# Side-chain chemistry at a nanobody interface with a cupin protein

A surface that mixes strands with loops poses two chemical problems: a binder must satisfy exposed backbone and charged groups, and it must cover the nonpolar side chains between them. The target, a cupin domain-containing protein from Micrococcales, presented such a surface to a nanobody (VHH). Nothing was measured at the bench: all structures were predicted, and each effect was judged from the computed interface.

Target sequence: MRQSTTNGPIDYRNDGEWGPAYLLRTDSLDLGVVRLRPGDLVDNHYHEHCDESFVVLEGECTLWTDMSRRSTMRQGEVYSCAPGERHCVVNESDADCRFVFIKSPPSPGDTIPDAWLPPRAADAG

Starting nanobody: EVQLVESGGGVVQPGGSLRLSCAASGFTFGEYAMYWYRQAAGIERELIASITSGGRTGYADSVKGRFTISRDNSENTMYLQMNSLRAEDTGLYYCVKGSSPGGIIVGTRKDIHWGQGTLVTVSS

Predicted starting complex, target first:
Amino acid sequence: MRQSTTNGPIDYRNDGEWGPAYLLRTDSLDLGVVRLRPGDLVDNHYHEHCDESFVVLEGECTLWTDMSRRSTMRQGEVYSCAPGERHCVVNESDADCRFVFIKSPPSPGDTIPDAWLPPRAADAG
Amino acid sequence: EVQLVESGGGVVQPGGSLRLSCAASGFTFGEYAMYWYRQAAGIERELIASITSGGRTGYADSVKGRFTISRDNSENTMYLQMNSLRAEDTGLYYCVKGSSPGGIIVGTRKDIHWGQGTLVTVSS
């Protein structure tokens, strides 16, 4: 049995303050949490070999899939992107958004950028 | 400070060609994805071409096969070759810097920078 937490101090990648933090790594999955401040984003990318799923813990943020479909991810909602499915997450709100991400199976080096920016109208935030 | 300076716009006949340039400074150019957007009067800005730090390109359907994005990391310059120009290609063309270095993918909107634009007019 392995234990971790999304509550309490988390050492997020960007100076401990924001971005991703991996919490559990097993043979079957990687699981972590992302904190996005207002205006932060996860740039458009895809994975060749894994599903990536999201569970929103607090706040809300915008999920763009395949550079065309926009969804607002809200607390308690669950989303999943299949292998090859491009996705971009942006916090267009005025409060923090935190969400769990799950990559299954683990696939090191399998985050592939696909250069695209959300529509500029989303900058009005 | 980040600066993006577009050039090469002008007036051209339908079927003609133009080459746009974007001179970049104030950041490590080769680490960032770069973009061309355009804006016609009364229309929202449209992403038309993109290039990753590694050189992989993407195009809007409206320009695919006619426009070619490229970059020269040694000169800190991005280009857009526009061939077979049409009246609907008329607009302001903007150079845009991405939000994060390519290997990191997590960035912030404040790090996205836009140039002032260069005007392309396609008219007979």

Residues are numbered sequentially along each chain, without an antibody numbering scheme. Initially, the binder's CDR3 lay along target residues Gly39 to Asp43, while CDR1, CDR2 and the framework met the target loop from Pro113 to Leu117. Each design was made from, and compared with, the parent sequence, meaning the best design up to that point.

## Polar contacts in CDR3 and CDR2

Ser100→His was predicted to impair binding severely. The binder's serine had formed a hydrogen bond with target Asp43, and with histidine the nanobody could not be placed reliably. Histidine can also donate a hydrogen bond, but its ring probably did not fit where the short hydroxyl side chain had.

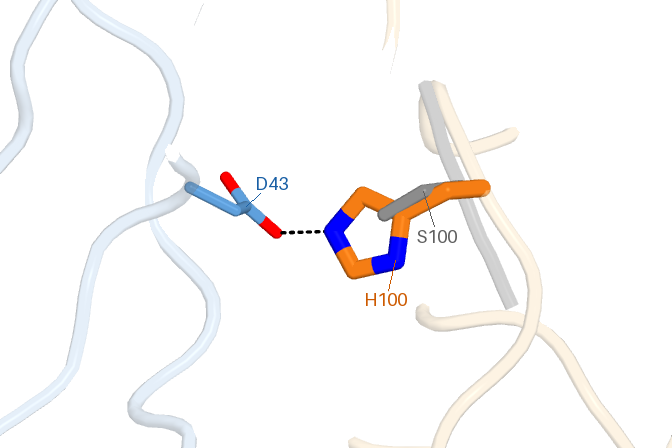
Ser100→His beside target Asp43, with the old side chain in gray, the new one in orange and the target in blue. Each close-up shows one of several predicted models, with close polar atoms joined by dashes; a bond that most other predictions lack is treated as absent in the text.

The Arg56→Trp design was expected to be a weaker binder. This CDR2 arginine had donated a hydrogen bond to the backbone of target Pro113. The variant gave no dependable model of the complex, so a poor fit of the rigid indole remained only a plausible explanation.

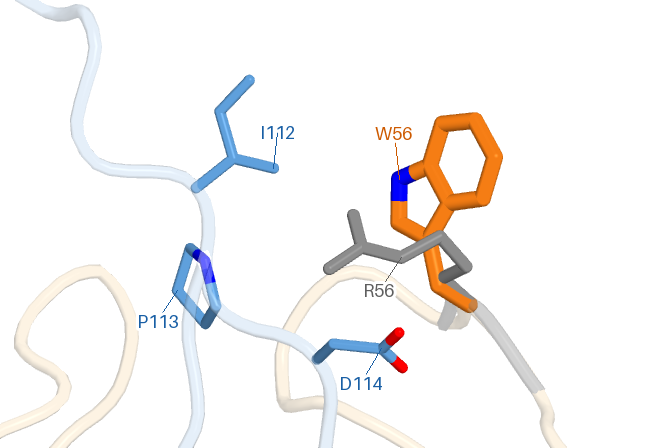
Arg56→Trp, overlaid on the parent's pose, with target Ile112, Pro113 and Asp114.

Ser99→Ala was predicted to improve binding and entered the parent sequence. This CDR3 position gave up a hydrogen bond to target Asp43 and settled against target Leu41. Burying a hydroxyl costs it its contacts with water, so a methyl group beside leucine may have been the better bargain, especially with binder Ser100 still serving the aspartate.

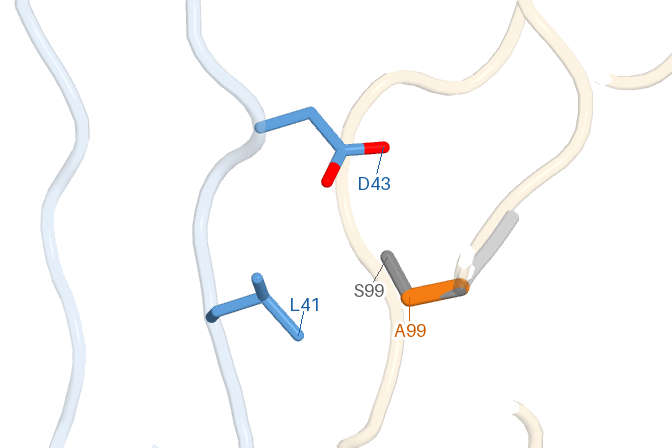
Ser99→Ala with target Leu41 and Asp43.

## The loop around target Ala115 and Leu117

With Ser50→Leu, the nanobody was expected to be a much weaker binder. The CDR2 serine had both rested against target Ala115 and hydrogen-bonded to its backbone. No reliable binding orientation emerged with leucine, which lacks the hydroxyl and probably crowded this close approach.

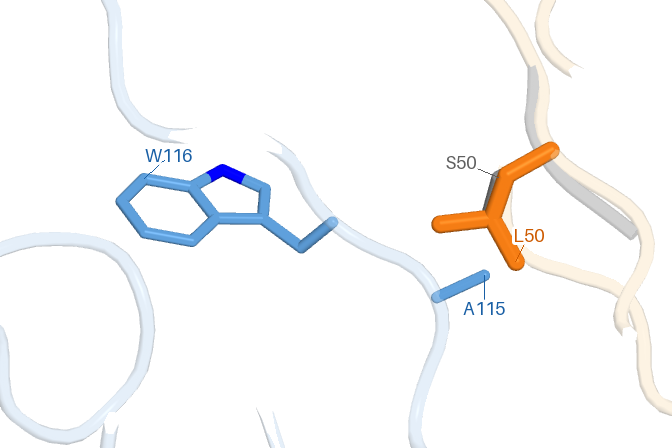
Ser50→Leu, overlaid on the parent's pose, with target Ala115 and Trp116.

The change Ile112→Trp in the binder's CDR3 was predicted to impair binding greatly. Isoleucine had made a nonpolar contact with target Leu117, whereas the variant's position on the target was uncertain. Tryptophan is also hydrophobic, which suggested that size or shape was the difficulty.

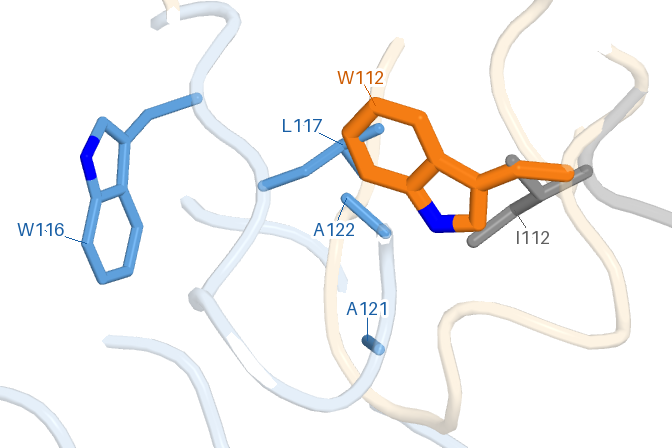
Binder Ile112→Trp, overlaid on the parent's pose, with target Trp116, Leu117, Ala121 and Ala122.

## Target Arg13 and the CDR2 flank

Ile104→Ser was predicted to improve binding by a large margin and was carried forward. The backbone of this CDR3 isoleucine had hydrogen-bonded to target Arg13, which the serine only grazed. In CDR2, however, Thr52 gained contact with target Pro113, and Arg56 both lay against and hydrogen-bonded to target Tyr46. The local contacts did not explain the gain, though a smaller, polar residue may have let the whole nanobody seat differently.

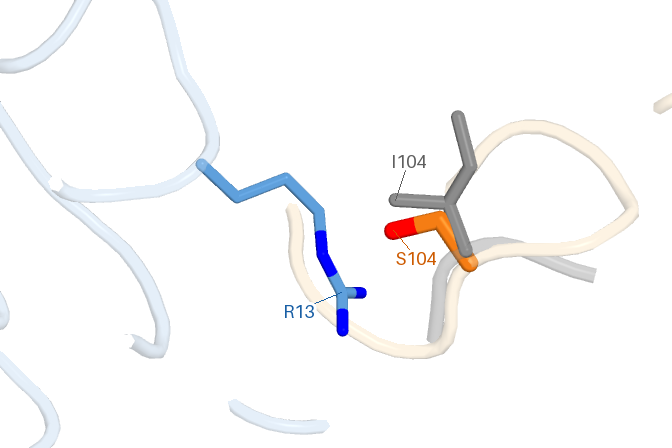
Ile104→Ser with target Arg13.

Gly58→Arg gave a design expected to be a stronger binder, and it became the parent sequence. Glycine had made no persistent contact from this CDR2 position. Arginine lay against target Met67 and formed a salt bridge with target Asp114, as suits a hydrocarbon stem with a charged tip. This comparison alone could not show whether either contact was responsible.

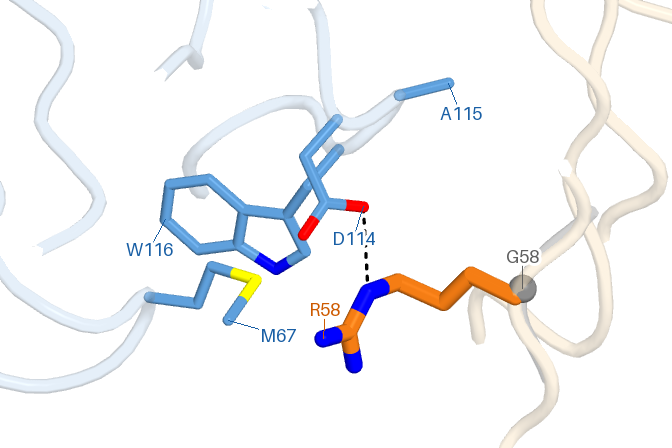
Gly58→Arg with target Met67, Asp114, Ala115 and Trp116.

Arg56→Glu left predicted binding essentially unchanged, and the parent sequence was retained. By this stage, binder Arg56 only brushed target Tyr46, Ile112, Pro113 and Asp114, and glutamate made no lasting contact. Tolerance of a charge reversal suggested that the arginine now contributed little.

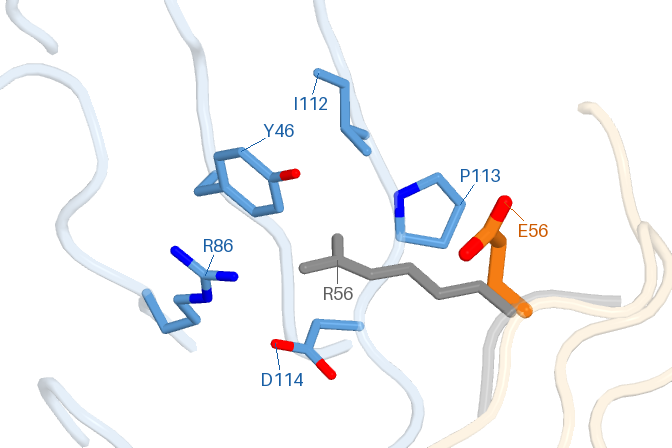
Arg56→Glu with target Tyr46, Arg86, Ile112, Pro113 and Asp114.

## CDR3 along the target strand

A far weaker binder was expected from Gly107→Leu. The glycine had formed a backbone-to-backbone hydrogen bond with target Leu41, and its replacement left no trustworthy pose. Leucine has the same backbone bonding groups, so the likely cause was its bulk or its narrower range of backbone angles.

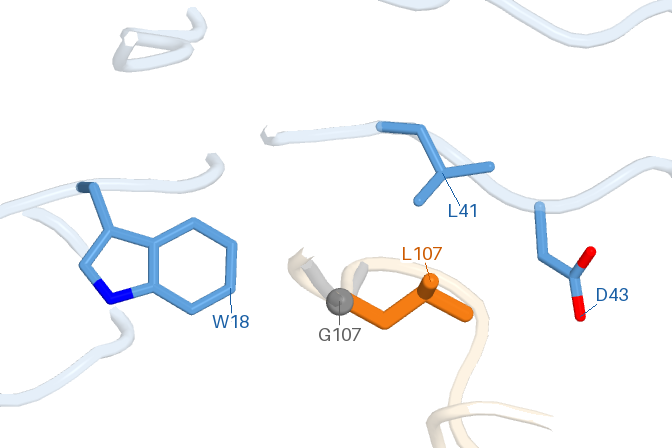
Gly107→Leu with target Trp18, Leu41 and Asp43.

Ser104→Thr was predicted neither to improve nor to impair binding, and was not adopted. Where serine had scarcely reached target Arg13, threonine restored the backbone hydrogen bond, which therefore seemed unimportant. Because threonine is β-branched like isoleucine, the earlier handicap probably lay in isoleucine's size or hydrophobicity rather than its branching.

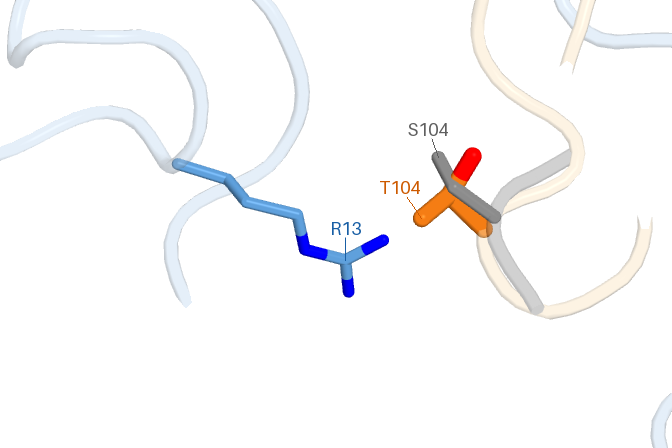
Ser104→Thr with target Arg13.

The Val106→Trp design was expected to bind about as well as the parent sequence, so valine stayed. Valine had contacted target Trp18 and Pro20, and tryptophan extended this patch to Gly19, Val34, Leu36 and Val42. Meanwhile, binder Thr52 lost contact with target Pro113, and binder Thr108 lost its hydrogen bond to the backbone of target Gly39. These losses may have offset the wider packing.

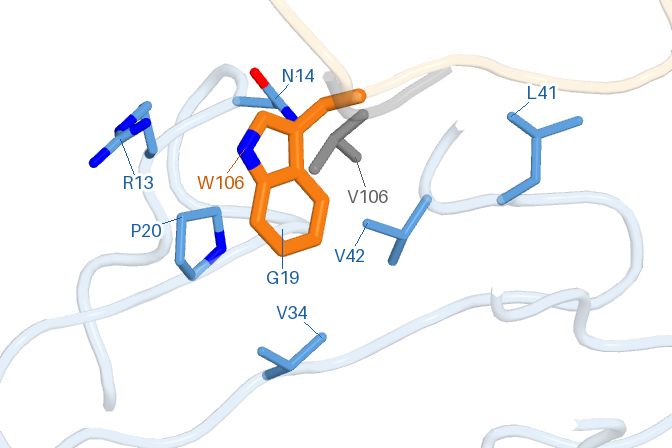
Val106→Trp with target Arg13, Asn14, Gly19, Pro20, Val34, Leu41 and Val42.

## The CDR2 face

Arg56→Lys made no appreciable difference to predicted binding and was set aside. In place of arginine's glancing contacts, lysine hydrogen-bonded to target Tyr46 but brought its positive charge near target Arg86. Binder Arg109 also gained contact with target Ala124. Attraction and repulsion may have cancelled, or the position may simply have been insensitive to charge, as glutamate had suggested.

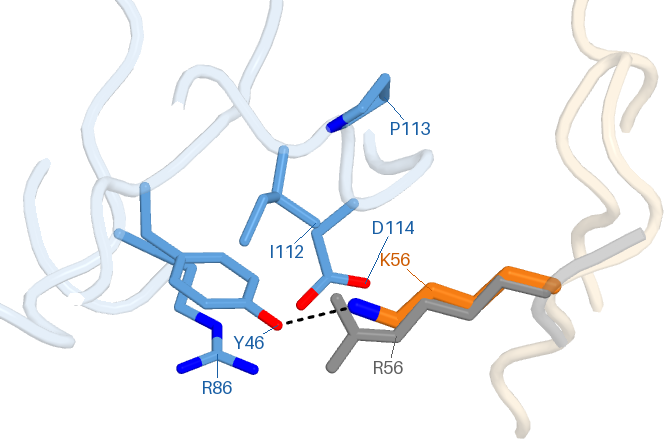
Arg56→Lys with target Tyr46, Arg86, Ile112, Pro113 and Asp114.

Ser50→Met was predicted to impair binding sharply. Methionine still touched target Ala115 but lost the hydrogen bond to its backbone. Binder Leu47 parted from target Trp116, and binder Thr52 from target Pro113 and Ala115. New hydrogen bonds from binder Tyr35 and Arg58 to the target backbone at Trp116 and Ala115 did not compensate, nor did a salt bridge between binder Arg109 and target Glu92. Together with the leucine result, this implied a need for a small, hydrogen-bonding side chain.

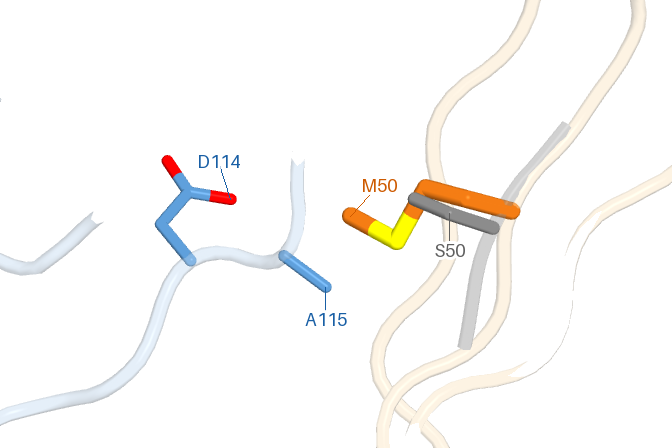
Ser50→Met with target Asp114 and Ala115.

With Arg58→Leu, binding was expected to stay about level, and arginine was kept. Leucine lost the salt bridge to target Asp114 and only skimmed target Met67, Ala115 and Trp116. The salt bridge thus appeared dispensable. The earlier gain might instead have come from replacing a flexible glycine or from modest extra contact.

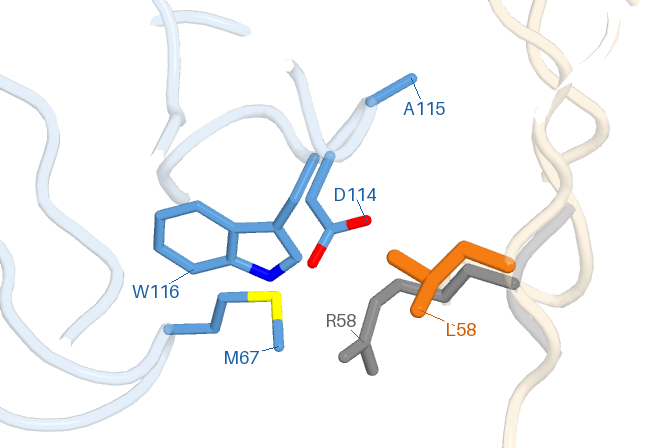
Arg58→Leu with target Met67, Asp114, Ala115 and Trp116.

## The patch around target Val42

Ile105→Leu was predicted to be neutral for binding and was not carried forward. Both isomers nestled against target Val42, His45 and Thr111 and kept the CDR3 backbone paired with that of target Asp43. Leucine added packing against that aspartate, and the backbone of binder Ser104 bonded to target Arg13. The patch apparently accepted either arrangement of the same aliphatic volume.

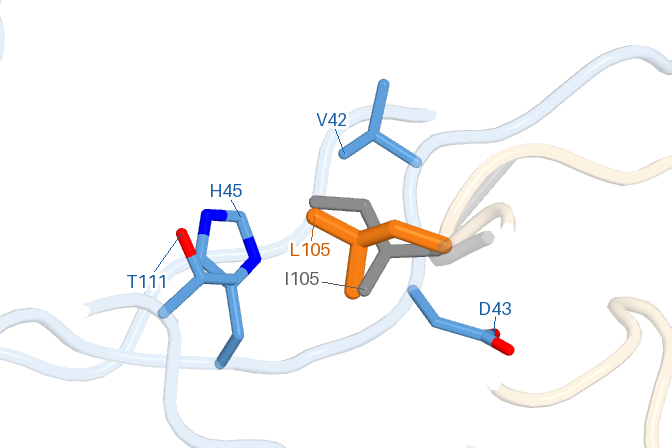
Ile105→Leu with target Val42, Asp43, His45 and Thr111.

## The interface as a whole

The best design combined Ser99→Ala + Ile104→Ser + Gly58→Arg. Its interface was modelled with confidence, and it was expected to be a far stronger binder than the starting nanobody.

Final sequence: EVQLVESGGGVVQPGGSLRLSCAASGFTFGEYAMYWYRQAAGIERELIASITSGGRTRYADSVKGRFTISRDNSENTMYLQMNSLRAEDTGLYYCVKGASPGGSIVGTRKDIHWGQGTLVTVSS

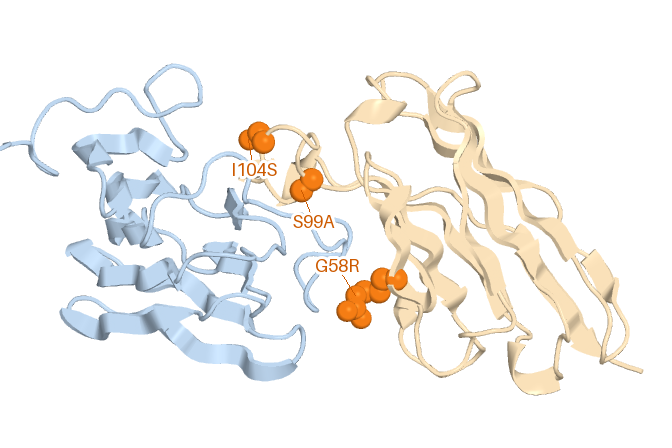
The final complex, with the target in pale blue, the binder in pale orange and the side chains that differ from the start as orange spheres.

The predictions favored a binder that held two regions at once. In CDR3, the backbones of Ile105, Gly107 and Arg109 paired with target Asp43, Leu41 and Gly39, while the hydroxyls of binder Ser100 and Thr108 served target Asp43 and Asp40. This arrangement was best supported by glycine at 107, serine at 100, alanine at 99 and a small polar residue at 104. Positions 105 and 106 each accepted more than one hydrophobic side chain.

On the other side, binder Tyr35, Leu47, Ser50, Thr52 and Ile112 held the target loop from Pro113 to Leu117. Here the predictions favored serine at binder position 50, isoleucine at 112, and arginine or leucine over glycine at 58, while 56 tolerated either charge. The changes to avoid were tryptophan at 56 and, above all, bulkier side chains at binder positions 50, 100, 107 and 112, where every enlargement tried was predicted to impair binding severely.